The starting design was an antibody Fv modelled against the transcriptional repressor of the fructose operon, a DeoR family protein from Pseudomonadota. All structures and binding effects described here were computed, and none was measured.

Target sequence: MAEYFIRQFNVDKLILNAASIDVDRGLICTSSPVNASVARAMIDVSNRVIVVADHSKFTKSSLSVITRIEDVGVIVTDAGARGIIETVPEKLRKKFVIAH

Starting design: VH: EVQLQQSGAELVKAGASVKLSCPASGLTFSSHLLHWVKQRPEQGLEWIGRIYRNSGDIKFDPKFQGKATITADTSSNTAYLQLSSLTSEDTAVYYCARGINRALKYWGQGTTLTVSS VL: DIQMTQSSSSFSVSLGDRVTITCKATEDIKGYVAWYQQKPGSAPRLLISGAKDLETGVPSRFSGSGSGKDYTLSITSLQTEDVATYYCQQGYSDPLTFGGGTKLEIK

The predicted pose of the binder on its target:
Amino acid sequence: MAEYFIRQFNVDKLILNAASIDVDRGLICTSSPVNASVARAMIDVSNRVIVVADHSKFTKSSLSVITRIEDVGVIVTDAGARGIIETVPEKLRKKFVIAH
Amino acid sequence: EVQLQQSGAELVKAGASVKLSCPASGLTFSSHLLHWVKQRPEQGLEWIGRIYRNSGDIKFDPKFQGKATITADTSSNTAYLQLSSLTSEDTAVYYCARGINRALKYWGQGTTLTVSS
Amino acid sequence: DIQMTQSSSSFSVSLGDRVTITCKATEDIKGYVAWYQQKPGSAPRLLISGAKDLETGVPSRFSGSGSGKDYTLSITSLQTEDVATYYCQQGYSDPLTFGGGTKLEIK
């Protein structure tokens, strides 16, 4: 029901708070399957997706997967993530922005 | 990795129907949103419609209402495009594609349909 | 339905050129624009979404810009592998619609 209503709208920019970002698997995750499904519906109608996560979210997780890092526009994080970002494949590093 | 493996070329008589398939593979959490696109030589790209494979929610370009039927089989992760009452105008390459952010990011290789008289 | 018009159906170009392809919508599409490259015998390849957001793996010599009804795809320092047909697409309103395509040909 919620997903159907979401599909009726356009969203210019979606700001998405990730519960975890698994850089080894390239996945962006949230707390539950329902939250993941709603997030995917929002992404589908969004022109841009901006993921926000502080460095503590860069963990391996068994949480529900929303989407891949490759499939979002940008990931905004803090300086604490600098070391982890350097481990990310070169082609995906451009997606990460450190806020000051 | 997401892959869209479309069915092979089809040669079909005018007036008949055809059903084209687009089985998808990749991560199980992948988006269920799939689009069909028609391309005739010199006519460019035409969006036919889209389906959310998990719910069956469908939308068509009005120009294809009555011509095209889009269905899915979630157990095989396959989407289908059925075209009815075929004419020479239906001769084209048909692509399936997965949409992300109102754009079509992952494309199948296309299925060539030739309609003979 | 929103119509997308590409002003030129083809360009004759030389290697190293700056090439600009324009696309005009019949309504304000709020930056919901994608650009595709297609080579003969292959499916289209997404280059840009959101009018200006370059897809992963696309060379930085490609860029997108524009707002409202008017959008452009630019290629700086054209390479041989950039010879292809380019399509714009609006994603603002169903049905999704494409421009007619612009083919780049070497002089």
């Amino acid at each position: 029901m919620a997903e159907y209503f979401i599909r009726q709208f356009n969203v210019d920019k979606l700001i998405l708070n990730a519960a975890s970002i698994d850089v080894d698997r390239g996945l962006i995750c949230t707390s539950s399957p329902v939250n993941a499904s709603v997030a995917r519906a929002m992404i589908d109608v969004s022109n841009r997706v901006i993921v926000v996560a502080d460095h503590s979210k860069f963990t391996k997780s068994s949480l529900s997967v929303i989407t891949r890092i490759e499939d979002v526009g940008v990931i905004v994080t803090d300086a604490g993530a600098r070391g982890i970002i350097e481990t990310v494949p070169e082609k995906l590093r451009k997606k990460f922005v450190i806020a000051h | 990795e997401v892959q869209l493996q479309q069915s092979g070329a089809e040669l079909v008589k005018a007036g008949a129907s055809v059903k084209l398939s687009c089985p998808a593979s990749g991560l199980t959490f992948s988006s269920h949103l799939l689009h069909w696109v028609k391309q005739r030589p010199e006519q460019g790209l035409e969006w036919i419609g889209r389906i959310y494979r998990n719910s069956g929610d469908i939308k068509f370009d009005p120009k294809f209402q009555g011509k095209a039927t889009i269905t899915a089989d979630t157990s095989s992760n396959t989407a289908y495009l059925q075209l009815s009452s075929l004419t020479s105008e239906d001769t084209a390459v048909y692509y399936c594609a997965r949409g992300i952010n109102r754009a079509l990011k992952y494309w199948g290789q296309g299925t060539t349909l030739t309609v003979s008289s | 339905d929103i119509q997308m018009t590409q002003s030129s159906s083809s360009f004759s170009v030389s290697l190293g050129d700056r090439v600009t392809i324009t696309c005009k919508a019949t309504e304000d599409i709020k930056g919901y624009v994608a650009w595709y490259q297609q080579k003969p015998g292959s499916a289209p390849r997404l280059l840009i979404s959101g009018a200006k957001d370059l897809e992963t793996g696309v060379p930085s010599r490609f860029s997108g810009s524009g707002s409202g009804k008017d959008y452009t795809l630019s290629i700086t320092s054209l390479q041989t592998e950039d010879v292809a047909t380019y399509y714009c697409q609006q994603g603002y309103s169903d049905p999704l619609t494409f421009g007619g395509g612009t083919k780049l040909e070497i002089k």

Residues are numbered sequentially along each chain. HC and LC mark the binder's heavy and light chains, and unprefixed residues belong to the target. CDR-H3 lay centrally, with HC R102 hydrogen-bonded to N10 and HC K105 and HC Y106 engaging D71. HC F29 rested against a patch around L27 and V65, while the light chain met N10, N47 and R48.

## Design 1: CDR-L2 and CDR-L3

LC T56K/Y92I likely made a far poorer binder than the starting design. LC T56 had rested against K91, and the LC Y92 backbone had hydrogen-bonded to N10. The variant could not be placed reliably. A lysine beside K91 may have been repelled, although neither mutation was tested alone.

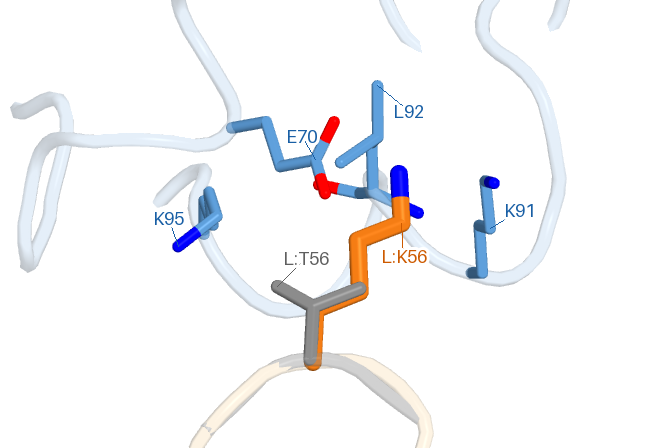
LC T56K, laid onto the earlier pose near E70, K91, L92 and K95, with the old side chain gray, the new one orange and target residues blue. Throughout, dashed lines are the polar contacts of just the one model drawn; the description keeps to bonds found in a majority of the models.

## Design 2: CDR-H3 and the light chain

The HC K105H and LC D53N/Y92N form was predicted to grip the target far less tightly. HC K105 had formed a salt bridge with D71, and LC D53 another with R48. No dependable pose emerged, plausibly because largely neutral replacements could sustain neither charge pair.

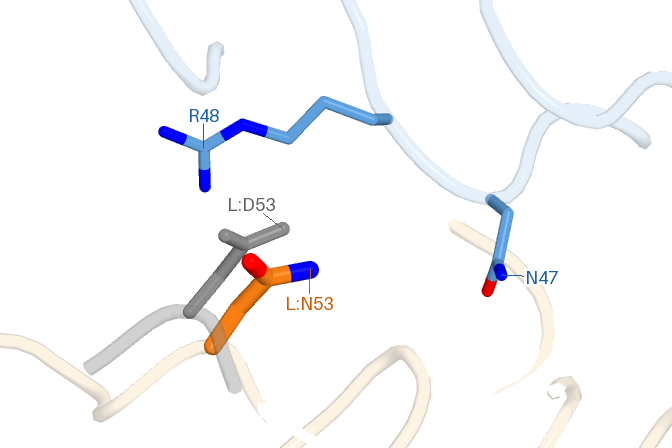
LC D53N beside N47 and R48.

## Design 3: Two tyrosines

Relative to the starting design, HC Y52S with LC Y92M kept predicted affinity near baseline. The small serine gave up most of the tyrosine's packing against R7, suggesting that this contact was dispensable. LC M92 retained the hydrogen bond to N10, which used the binder's backbone.

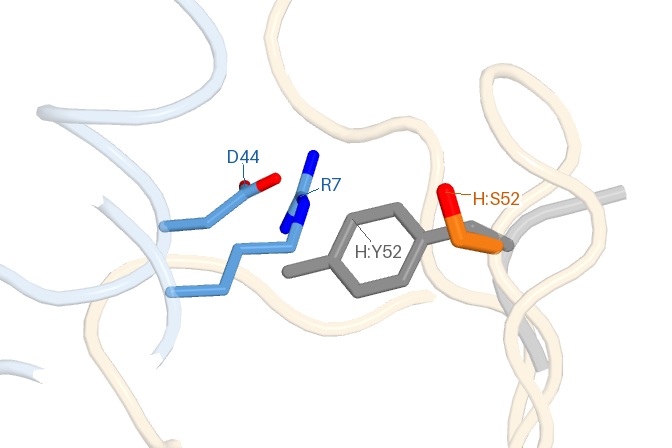
HC Y52S beside R7 and D44.

## Design 4: Heavy-chain charges

For HC D57T/R102L, binding was expected to fall sharply. HC D57 had paired with R7 and touched Y4, while HC R102 had hydrogen-bonded to N10 and the F9 backbone. The new pose was uncertain, but threonine lacks the charge and leucine the side-chain donors that those polar contacts required.

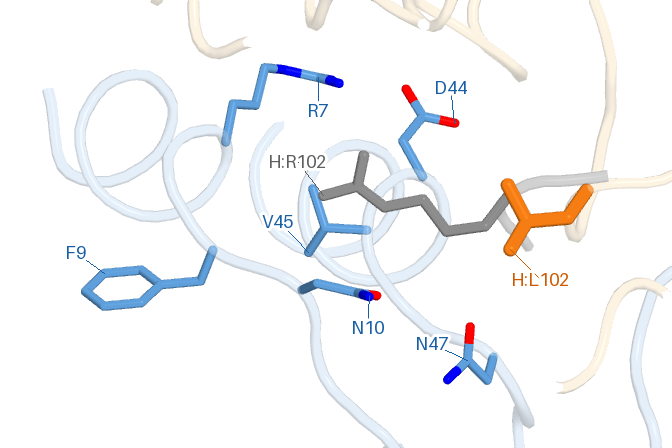
HC R102L among F9, N10, D44 and V45.

## Design 5: Across the heavy-chain loops

HC L27M/Y52W/R102Y was strongly detrimental to modelled binding. The original residues had contacted R68, R7 and the F9–N10 loop, respectively, and the variant found no convincing placement. Rigid tyrosine may have been unable to follow arginine's path to N10, though the bulky tryptophan could also have interfered.

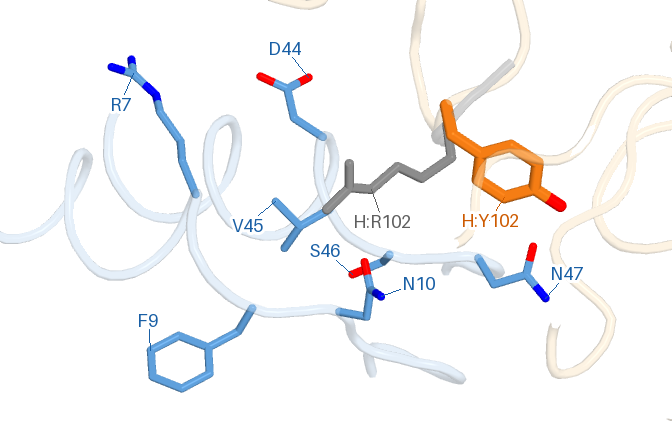
HC R102Y, laid onto the earlier pose near F9, N10 and V45.

## Design 6: Around N47 and N10

HC N101T with LC K30A/Y92H likely gave a much weaker binder. HC N101 had only grazed the region around I43 and V49, and LC K30 had brushed D12 and N47. With no reliable new pose, neither these light contacts nor the LC Y92 backbone bond explained the decline.

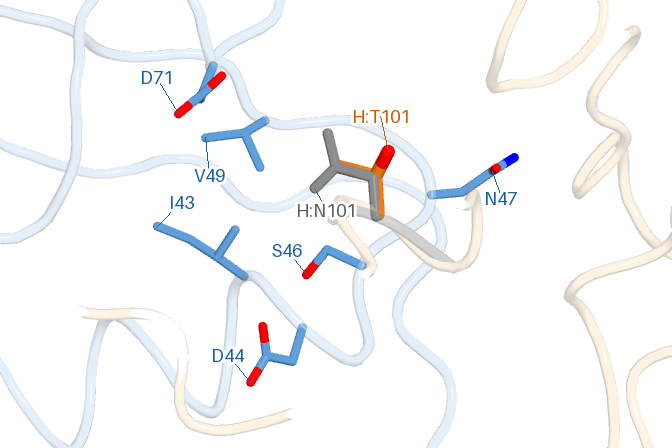
HC N101T, laid onto the earlier pose near I43, D44, N47 and V49.

## Design 7: Within CDR-H3

The HC I100N/R102N/Y106K form was predicted to hold the target about as tightly as the starting design. HC N100 traded packing on D71 for contact with D44 and a hydrogen bond to the S46 backbone. HC N102 still bonded to N10, whereas HC K106 lost the tyrosine's bonds to R68 and D71. Gains and losses may have cancelled.

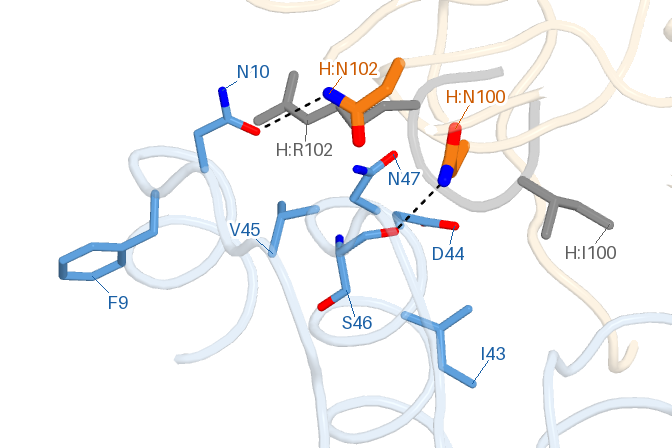
HC I100N/R102N near N10, D44 and S46.

## Design 8: CDR-H1 and CDR-L3

Against the same baseline, HC F29P with LC Y92R left computed affinity essentially unchanged. Proline lost the contact with L27 but stayed against V65, T67 and R68 and added I66, so a smaller nonpolar ring apparently sufficed. LC R92 preserved the backbone bond to N10.

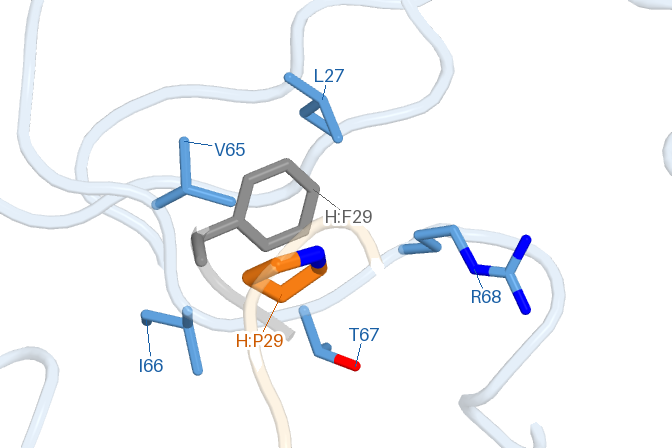
HC F29P beside L27 and V65 through R68.

## Design 9: CDR-H1, CDR-H2 and CDR-L2

For HC F29S/Y52D with LC G50T, binding was expected to drop steeply. No trustworthy pose remained. Serine probably could not cover the V65 patch as phenylalanine or proline had, and threonine may have crowded the backbone bond from LC G50 to R48. The ring facing R7 was also removed.

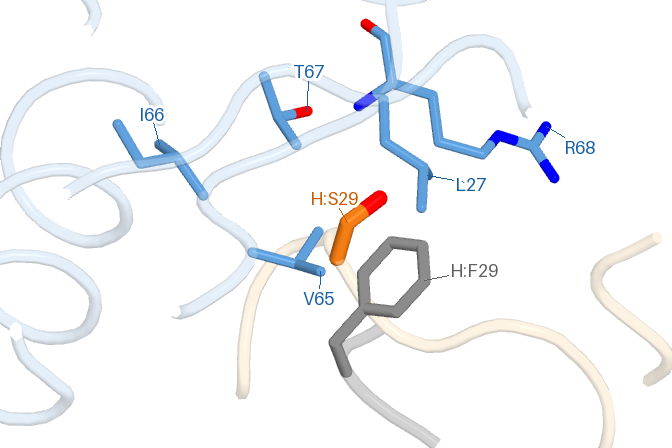
HC F29S beside L27 and V65 through R68.

## Design 10: Exchanging glycines

As far as predicted binding went, HC L27M/R102G with LC G50D was highly detrimental. Glycine removed the side chain that had reached F9, N10 and V45. An aspartate near R48 might have offered a charge pair, but the pose was too uncertain to show one.

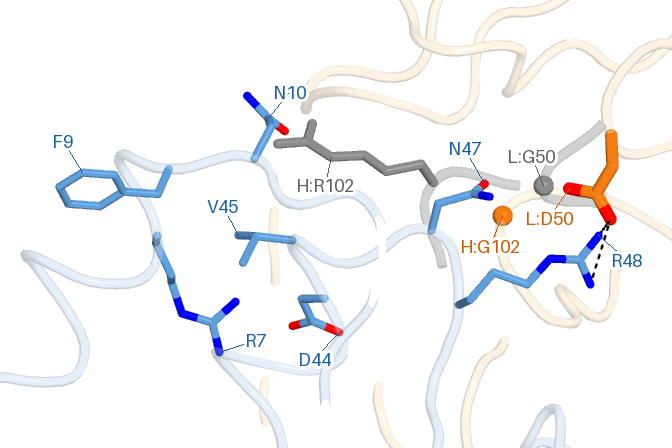
HC R102G and LC G50D near F9, N10, V45 and R48.

## Design 11: CDR-H3 and CDR-L1

HC N101Q with LC Y32F likely made a better binder than the starting design. The longer glutamine packed against V49, which asparagine had scarcely reached. LC F32 lost the tyrosine's hydrogen bonds to the V11 and D12 backbones but lay against both residues, as well as N10 and N47. Closer packing may explain the joint gain, and both mutations were carried forward.

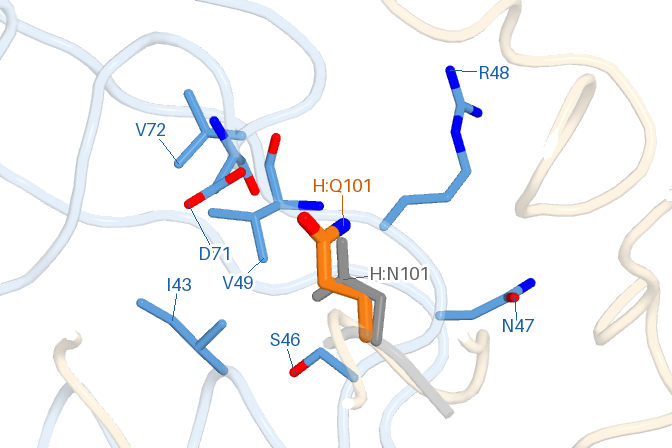
HC N101Q among I43, S46, N47 and V49.

## Design 12: CDR-H1 and CDR-H2

The HC T28V/S31D/S55N form was predicted to grip far more tightly than design 11, the best design so far. HC S31 had hydrogen-bonded to D44. HC D31 instead formed a salt bridge with R40, bonded to S37 and reached R7 through its own backbone. HC N55 packed against Y4 where serine had only brushed R7, and HC position 28 still made no lasting contact.

The new charge pair plausibly helped outweigh the lost salt bridge between HC D57 and R7, although its contribution was not isolated. All three mutations were kept.

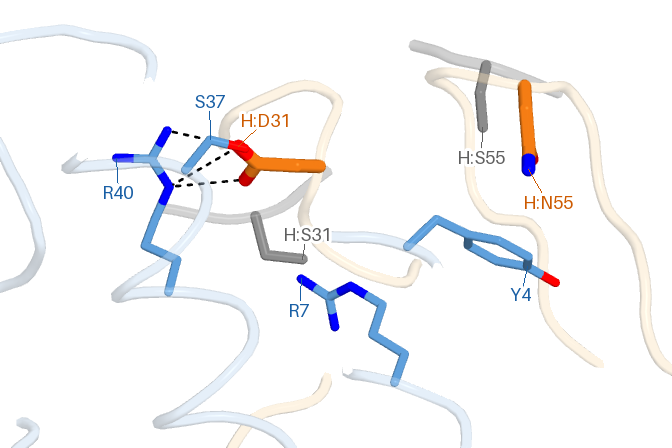
HC S31D/S55N near Y4, R7, S37 and R40, with the old binder laid onto the new pose.

## Design 13: Light-chain aromatics

With design 12 as the baseline, LC F32V/Y92L greatly lowered predicted affinity. Both rings had rested against N10, and LC F32 also against N47. The aliphatic replacements hardly reached the target, and the backbone bond from LC position 92 disappeared, suggesting that this surface needed broader coverage.

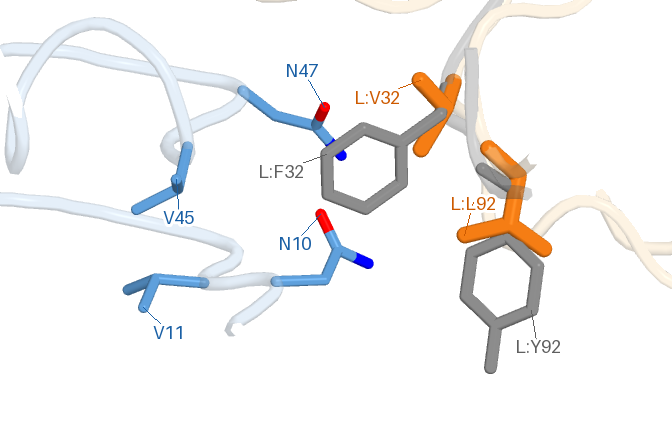
LC F32V/Y92L near N10, V11, V45 and N47.

## Design 14: Facing R40 and R48

For HC H32Y with LC K52D, binding was expected to hold near the level of design 12. LC D52 turned a like-charge encounter with R48 into a salt bridge, but HC Y32 lost the histidine's packing against R40. The effects may have offset each other, and neither mutation was kept.

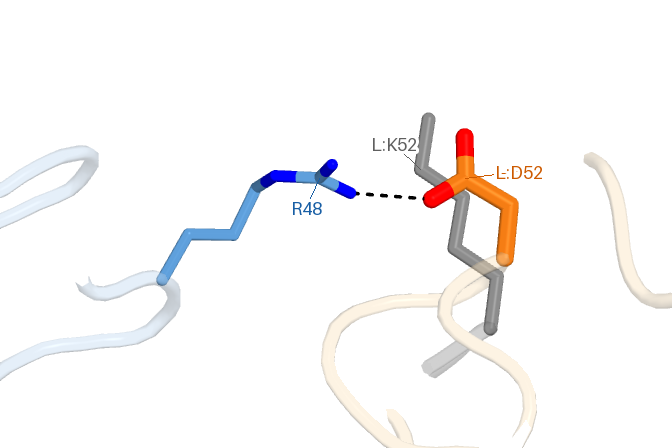
LC K52D beside R48.

## Design 15: CDR-H1, CDR-H3 and CDR-L2

HC F29Y/K105R with LC K52D was detrimental to modelled binding relative to design 12. The salt bridge to R48 formed again, and HC R105 still paired with D71, although its hydrogen bond moved from the E70 backbone to that of D71. HC Y29 kept R40 but left V65, perhaps because its hydroxyl suited that nonpolar patch poorly.

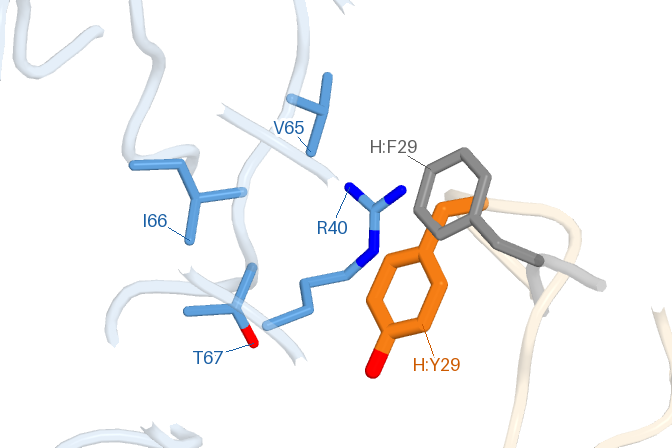
HC F29Y near R40, V65, I66 and T67.

## What the predictions favored

Design 12 was the best overall, carrying HC T28V/S31D/S55N/N101Q and LC Y32F. It was predicted to bind far better than the starting design, with a confidently modelled interface.

Final design: VH: EVQLQQSGAELVKAGASVKLSCPASGLVFSDHLLHWVKQRPEQGLEWIGRIYRNNGDIKFDPKFQGKATITADTSSNTAYLQLSSLTSEDTAVYYCARGIQRALKYWGQGTTLTVSS VL: DIQMTQSSSSFSVSLGDRVTITCKATEDIKGFVAWYQQKPGSAPRLLISGAKDLETGVPSRFSGSGSGKDYTLSITSLQTEDVATYYCQQGYSDPLTFGGGTKLEIK

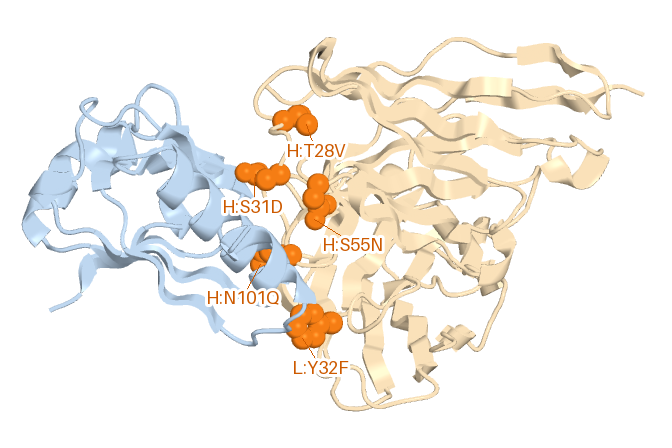
The final complex, with the target pale blue, the binder pale orange and side chains that differ from the start as orange spheres.

The predictions favored a polar CDR-H3 core: glutamine at HC 101 against the backbone from D44 to N47, a hydrogen-bond donor able to reach N10 at HC 102 (arginine or asparagine), and lysine at HC 105 beside D71. Around this core, they favored acidic residues at HC 31 and LC 53 opposite R40 and R48, asparagine at HC 55 against Y4, a nonpolar ring at HC 29 near V65, and an aromatic ring at LC 32 against N10 and N47.

Designs fared poorly when they neutralized the partners of D71 and R48, placed lysine beside K91, put leucine, tyrosine or glycine at HC 102, or made both light-chain rings at N10 aliphatic. An added salt bridge did not ensure a predicted gain when packing was lost elsewhere. Because every design combined mutations, these preferences for individual positions remained inferences.